# Reading a minibinder's interface with TonB

An asparagine sits on a helix of our target, the energy transducer TonB from Flavobacteriaceae, right beside a hydrophobic patch and an exposed strand edge. A 65-residue minibinder spans these features. Every interface here is generated by a model, and every effect on binding is predicted from it rather than measured.

The target sequence, possibly a single domain: VIDEVPVFPGCENESDEEAKKKCMSSGIANFVNSNFKVKEMREFAEVGMNRVIVQFKIDSTGQVVNAEARARSPELEAEAIRVVNALPKMEPGKQRGKEVGVMYSLPIVFQVGE

The starting binder: MIKQKVKLQSEDDEKIIEIEVENPTYDEVFNDTDLQLEASEKAMKKVKKYIKDNGLKGYDVLIVF

Predicted complex (target, then binder):
């Protein structure tokens, strides 16, 4: 358990740590929503619901590192990794006043229409 | 309940909508796969209703939790 969560750009003035965590989660999700190339990934999708699980570290400098993804399609995995690697630098999480790395897990669901 | 943003994409159009979902727990550690599956199915069910109600048949769906 960390004392202070990473701070996503724009979340600096949230009222408490719970609000900062929600702001960060929303900011990451919005960034991925905006940058994930749905049209290009359409042809690599399976029929039905395609789940992509992306895991990465927000390191002690606030940078995203060690992104890994699991999906049935390597193209969907690569796209998820590309997008999270493009996340803006954040303020790092802190434990007892010291910057620490924080692991993050991001579930993505993609479904082709019809 | 939280508000979940969902991207809907067709060849010519892109929309971002919000749906309300029961809050699946997301934290600094790995998520429980069974809870993720249940949450994603509930969210997709609501998105499919939105698509039907708004005439958006054929749109691709992206949900980021």
């Amino acid at each position: 358990v960390i004392d202070e969560v990473p701070v996503f750009p724009g979340c600096e003035n949230e009222s408490d740590e719970e609000a900062k965590k929600k702001c960060m989660s929303s900011g990451i999700a919005n960034f991925v929503n905006s940058n994930f190339k749905v049209k290009e990934m359409r042809e690599f999708a399976e029929v039905g619901m395609n789940r992509v699980i992306v895991q990465f570290k927000i390191d002690s400098t606030g940078q995203v590192v060690n992104a890994e993804a699991r999906a049935r399609s390597p193209e969907l995995e690569a796209e998820a990794i590309r997008v999270v690697n493009a996340l803006p630098k954040m303020e790092p999480g802190k434990q007892r006043g010291k910057e620490v790395g924080v692991m993050y897990s991001l579930p993505i669901v993609f479904q082709v229409g019809e | 309940m939280i508000k979940q943003k969902v991207k809907l994409q067709s060849e010519d159009d892109e929309k971002i909508i919000e749906i309300e979902v029961e809050n699946p727990t997301y934290d600094e550690v790995f998520n429980d796969t069974d809870l993720q599956l249940e949450a994603s199915e509930k969210a997709m069910k609501k998105v499919k209703k939105y698509i039907k109600d708004n005439g958006l048949k054929g749109y691709d769906v992206l949900i980021v939790f």

That asparagine is the target's Asn33, touched by binder Lys7, Leu62 and Val64. Binder residues 61, 63 and 65 pair their backbone with target Gln111, Val109 and Pro107. All mutations are in the binder, and each mutant is made from the running best and compared with it. They come in groups, so an outcome belongs to the whole group.

## The strand edge and its flanks

What are Glu41→Tyr, Val61→Gln and Val64→Thr likely to do to binding? Likely diminish it greatly. Tyr41 gains contacts with target Met49, Arg51 and Val109, and Gln61 keeps its backbone pairing. Thr64 bonds to the target's Pro107 backbone but loses Asn33 and Leu106. A hydroxyl may suit this largely hydrophobic patch poorly.

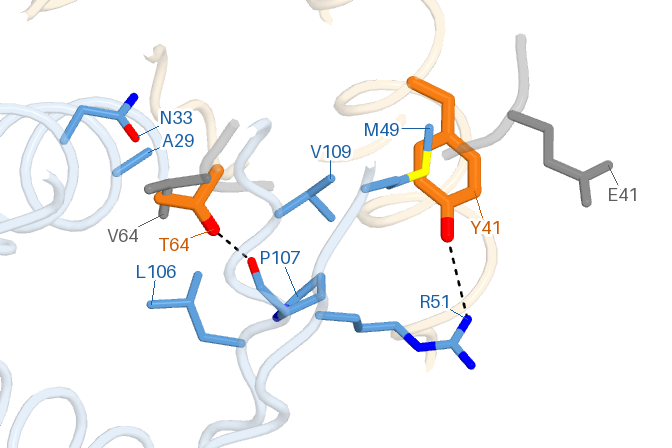
Val64→Thr and Glu41→Tyr near target Ala29, Arg51 and Leu106, with old side chains gray, new ones orange and target residues blue. These views use one predicted model apiece and draw its polar contacts as dashes; the discussion ignores those that don't recur across predictions.

How would you characterise the impact of Tyr26→Phe, Leu62→Thr and Val64→Tyr on the bound state? It is predicted to be destabilised. Phe26 settles against target Lys21, Lys22 and Ser25, but the shorter Thr62 loses target Asn33 and Phe36. Tyr64 hydrogen-bonds to Asn33 while giving up target Val32, Leu106 and Ile108, probably a poor trade for hydrophobic burial.

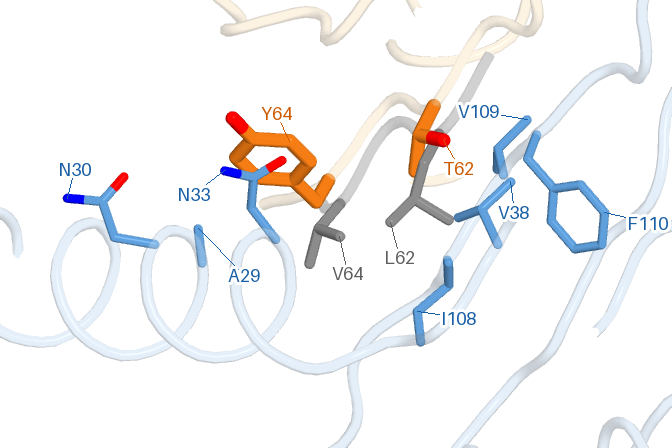
Val64→Tyr and Leu62→Thr with target Ala29, Asn33, Ile108 and Phe110.

Please excuse the basic question, but what do Lys7→Glu, Glu28→Ala and Asp60→Asn do to affinity? They reduce predicted affinity sharply, and the model cannot place the binder reliably. Lys7 had bonded to the backbone of target Asn33 and Phe36, which glutamate cannot do as a donor. Neutral Asn60 cannot keep the salt bridge to target Arg42. Either change could matter, whereas Glu28 had no steady contact.

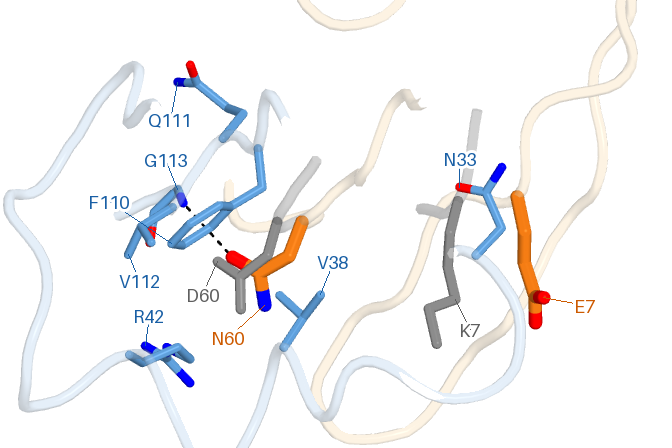
Asp60→Asn and Lys7→Glu with target Asn33, Val38 and Arg42.

What are Tyr26→Ile, Gly58→Asp and Ile63→Val likely to do to binding? Likely diminish it. Ile26 reaches target Ser25 and Tyr104, Asp58 stays at the fringe as glycine did, and Val63 remains paired with target Val109. These contacts do not explain the decline.

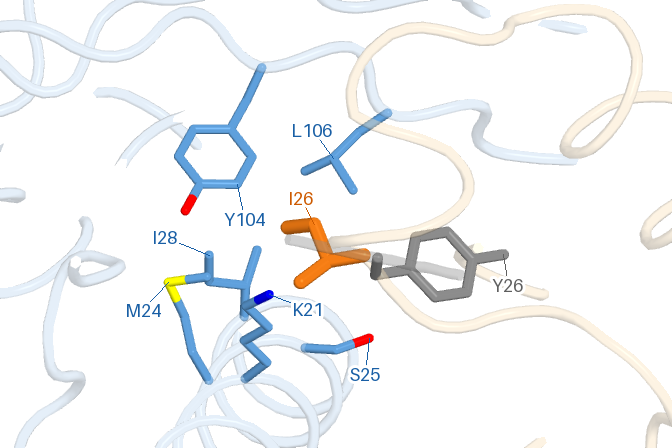
Tyr26→Ile near target Lys21, Ser25 and Tyr104, with the old binder laid onto the new pose.

## Around the target's Asn33 and Tyr104

What is the impact of Lys7→Arg, Asp27→Ser and Gln36→Lys on the bound state? The model predicts that it is stabilised. Arg7 keeps lysine's backbone bonds and adds contact with target Val38. Ser27 bonds to target Glu18, which aspartate might have repelled. Lys36 keeps its contact with target Pro107 and adds bonds to Tyr104 and the Ser105 backbone. These polar gains plausibly outweigh binder Phe65 slipping away from Pro107. With all three mutations, this becomes the running best.

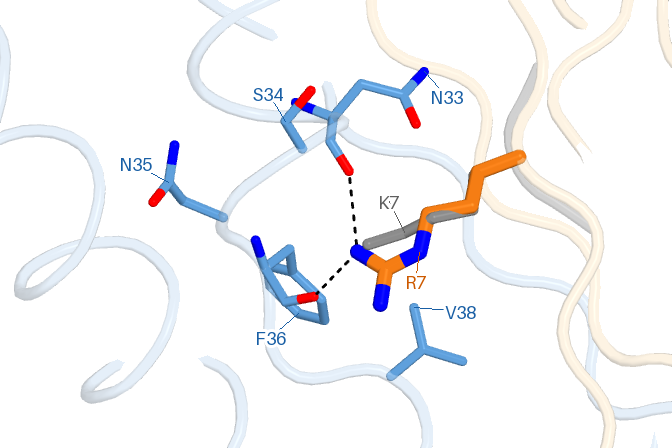
Lys7→Arg with target Asn33, Ser34, Phe36 and Val38.

And what do Asn31→Tyr, Lys36→Thr and Ile63→Val do to affinity? Computed affinity falls steeply, and no dependable pose emerges. Asn31 had bonded to the backbone of target Met103 and Ser105, with Lys36 bonding alongside. Tyrosine may be too bulky to stand in for the asparagine, and threonine too short for the lysine.

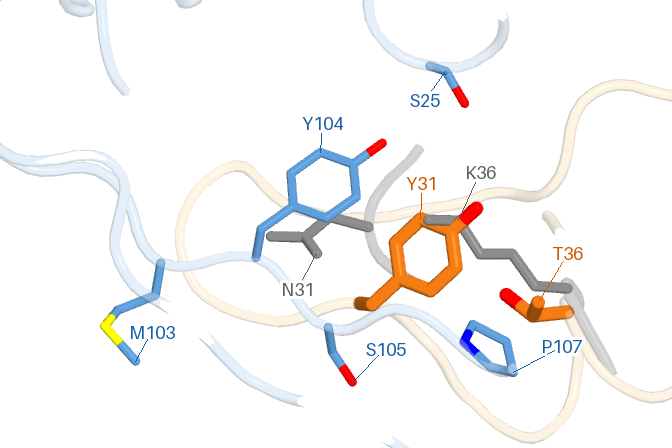
Asn31→Tyr and Lys36→Thr with target Met103, Tyr104 and Ser105.

What are Tyr26→Phe, Asn31→Gln and Val64→Met likely to do to binding? Likely weaken it a great deal. Met64 touches the same target residues as valine, but Phe26 loses target Lys22, and Gln31 forfeits the bonds to the target's Met103 and Ser105 backbone. Glutamine offers the same amide on a longer arm, which suggests that exact reach matters.

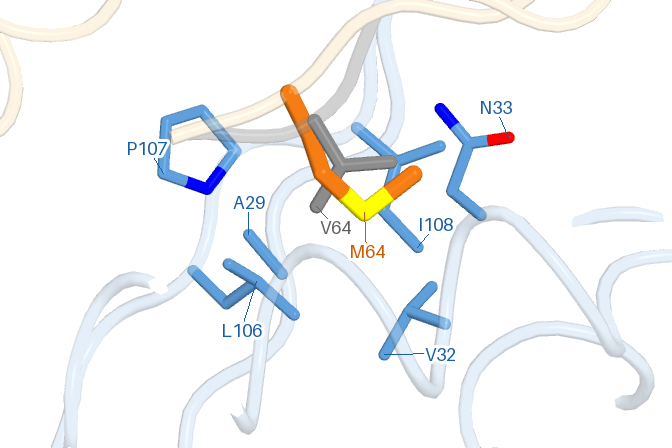
Val64→Met among target Ala29, Val32, Leu106 and Ile108.

How does the bound state respond to Phe30→Tyr, Lys36→Met and Ser40→Lys? It is predicted to be strongly destabilised. Phe30 had nestled among target Val5, Lys21, Met24 and Tyr104, whereas Tyr30 holds none of them, perhaps because its hydroxyl does not fit. Met36 still touches target Pro107 but lacks lysine's hydrogen bonds. New contacts from Lys40 to target Pro107 and Val109 apparently cannot compensate.

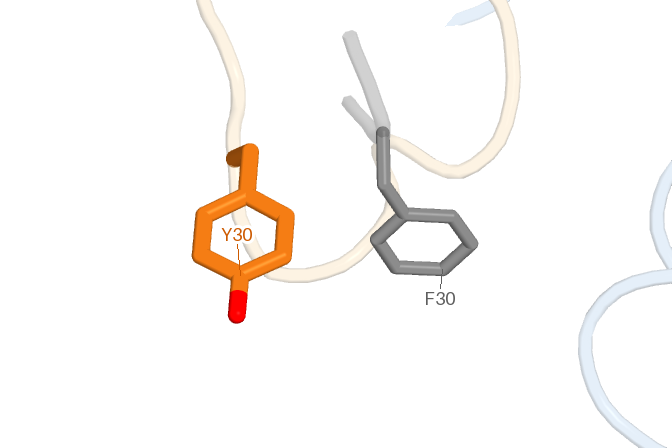
Phe30→Tyr, with the old binder laid onto the new pose and no target residue close enough to draw.

## The binder's helix and last strand

What do Glu41→Asp, Ile63→Val and Phe65→Val do to affinity for the target? They raise it, by prediction. Asp41 keeps the salt bridge to target Arg51, Val63 keeps its pairing, and Val65 is as peripheral as the phenylalanine had become. The gains lie elsewhere: binder Arg7 bonds to the target's Ser34 backbone, while binder Leu37 and Ser40 meet target Arg51 and Val109. Smaller side chains may let the binder seat better, though Val63 also appeared in losing mutants. All three mutations pass into the running best.

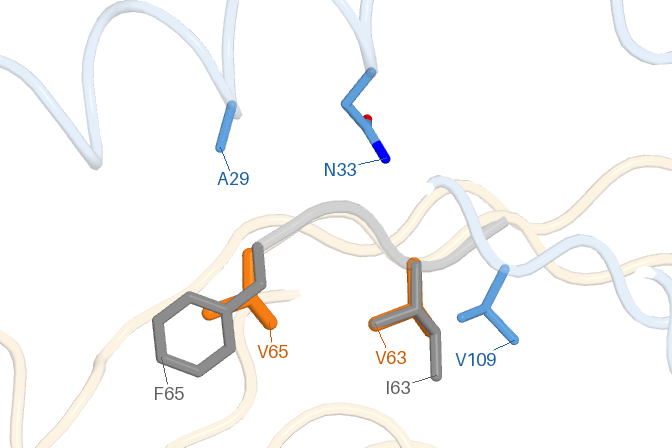
Ile63→Val and Phe65→Val with target Ala29, Asn33 and Val109.

What are Lys5→Asn, Thr33→Ile and Glu38→Lys likely to do to binding? Likely diminish it. Asn5 shifts its backbone bond from target Asn33 to Asn30. Ile33 keeps contact with target Ile53 and adds Pro107, but has no hydroxyl for threonine's bond to Ser105. Binder position 38 makes no steady contact either way.

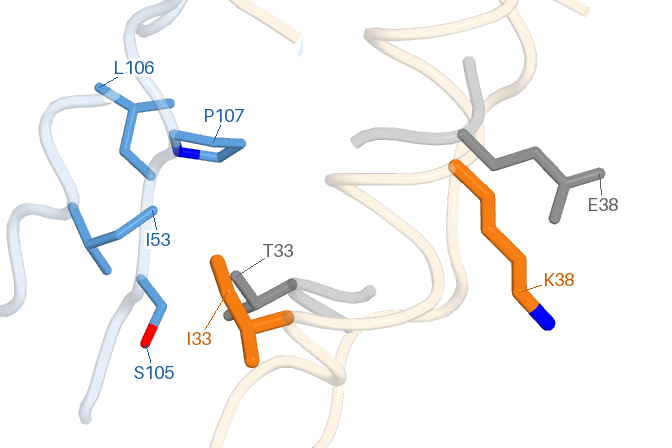
Thr33→Ile and Glu38→Lys with target Ile53, Ser105 and Pro107.

How would you describe the bound state after Lys5→Asn, Lys48→Leu and Asp60→Pro? Greatly destabilised, the model predicts. Asn5 again moves to target Asn30, and Leu48 gains target Gln111. Pro60 abandons the salt bridge to target Arg42, the bond to the Gly113 backbone and contact with Phe110 and Val112. Losing that carboxylate is a plausible cause.

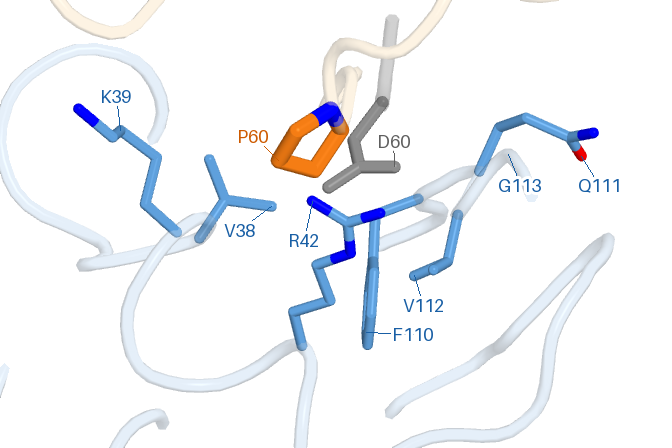
Asp60→Pro with target Arg42, Phe110, Val112 and Gly113.

What about affinity with Lys5→Asn, Thr33→Ile and Lys42→Ile? Predicted affinity is reduced. Binder position 42 stays off the interface, Asn5 shifts as before, and Ile33 touches target Ser105 without bonding to it. The same pair of mutations at 5 and 33 has now lost with different companions, which casts suspicion on the pair without separating them.

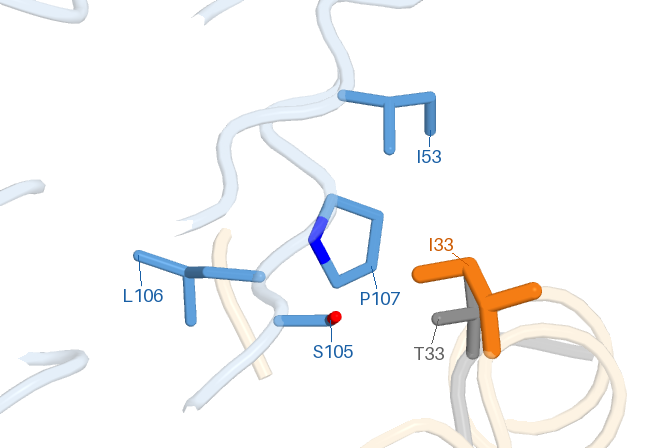
Thr33→Ile beside target Ile53, Ser105 and Pro107.

What are Val29→Leu, Thr33→Ile and Asp60→Pro likely to do to binding? Likely diminish it severely. Leu29, like valine, has no lasting target contact, and Ile33 again lacks the bond to target Ser105. Pro60 now pairs with the target's Gln111 backbone, but that seems a poor replacement for the Arg42 salt bridge.

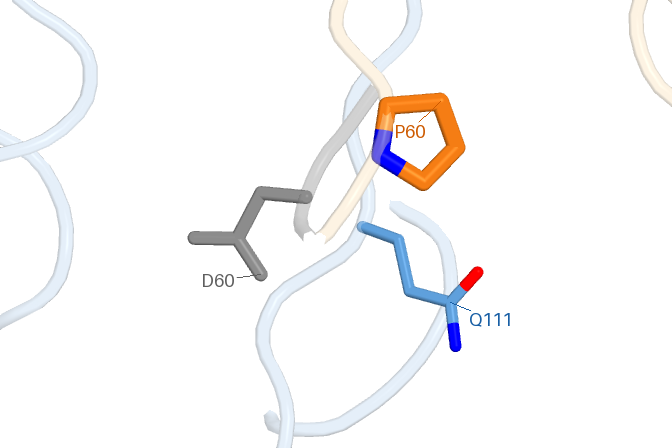
Asp60→Pro beside target Gln111, with the old binder laid onto the new pose.

## The hydrophobic patch and neighbouring loops

What happens to the bound state with Glu11→Leu, Asn31→Ala and Val64→Ile? It is expected to be much less stable. Leu11 preserves the backbone bond to target Lys39, and Ile64 keeps valine's partners while adding target Asn33. Ala31 loses target Met103, Tyr104 and Ser105 altogether. The missing amide is the clearest suspect, although binder Arg7 also loses target Ser34 and Val38.

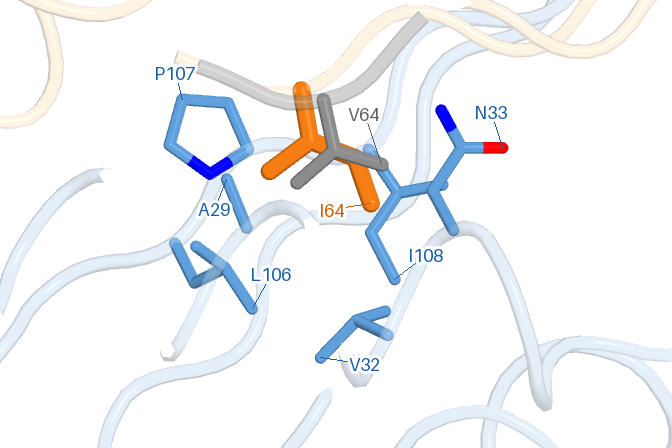
Val64→Ile among target Val32, Asn33, Leu106 and Ile108.

What do Tyr26→Thr, Leu62→Tyr and Val64→Ala do to affinity? They lower the predicted value markedly. Thr26 lets go of target Lys22 and Ser25. Tyr62 bonds to the target's Val38 backbone but leaves Asn33, Phe36 and Ile108. Ala64 gains a backbone bond to target Asn33, yet retains only Val32 of valine's partners. The hydrophobic patch appears poorly filled.

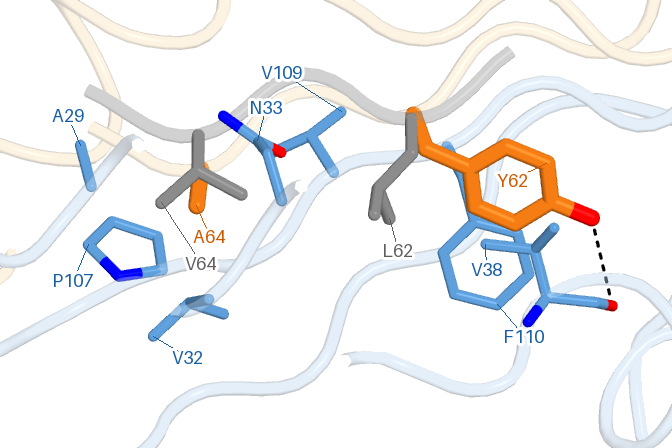
Leu62→Tyr and Val64→Ala with target Val32, Asn33, Val38 and Phe110.

What are Arg7→Val, Lys36→Met and Asp60→His likely to do to binding? Likely diminish it drastically, with the binder's position left unresolved. Valine and methionine cannot donate the hydrogen bonds that Arg7 and Lys36 did, and histidine offers target Arg42 no negative charge. Any of these could contribute.

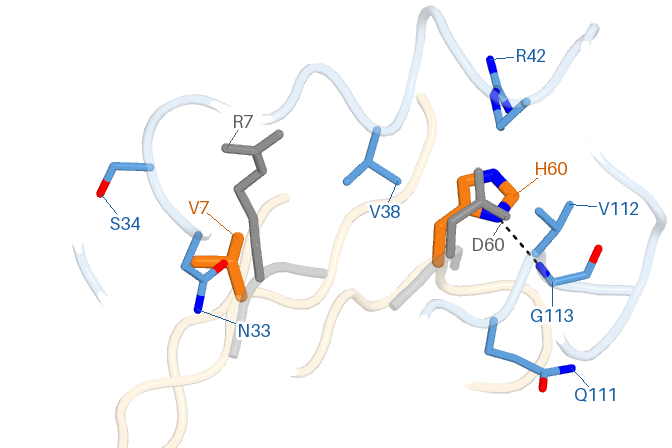
Asp60→His and Arg7→Val with target Asn33, Ser34, Arg42 and Gly113.

## What the target asks of a binder

The overall best carries Lys7→Arg, Asp27→Ser, Gln36→Lys, Glu41→Asp, Ile63→Val and Phe65→Val. It is predicted to bind far better than the start, with a confidently modelled interface.

Its sequence: MIKQKVRLQSEDDEKIIEIEVENPTYSEVFNDTDLKLEASDKAMKKVKKYIKDNGLKGYDVLVVV

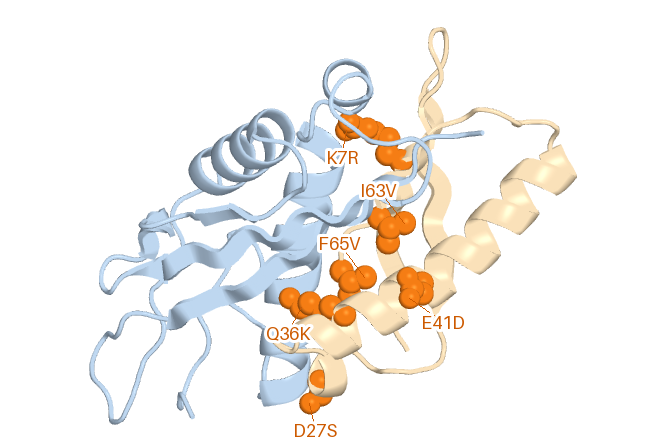
The whole final complex, with the target pale blue, the binder pale orange and side chains that differ from the start as orange spheres.

Although no mutation was tested alone, the predictions favor a binder that pairs its backbone at 61 and 63 with target Gln111 and Val109. Beside that strand, they favor aliphatic Leu62 and Val64 against target Val32, Phe36, Leu106, Ile108 and Phe110. The binder's Phe30 supplies a nonpolar ring near target Met24 and Tyr104.

Around this core, they favor polar side chains of the right reach. A long donor such as binder Arg7 serves the target backbone at Asn33, Ser34 and Phe36. Binder Asn31, Thr33 and Lys36 bond along the target's Met103 to Ser105, and acidic Asp41 and Asp60 meet target Arg51 and Arg42.

The predictions argue against removing the charge at binder position 60, resizing Asn31, stripping the hydrogen-bonding groups from 7, 33 or 36, and placing polar, aromatic or tiny residues in the patch held by 62 and 64. Even methionine and isoleucine at 64 appear only in losing mutants, so valine remains the best-supported choice there.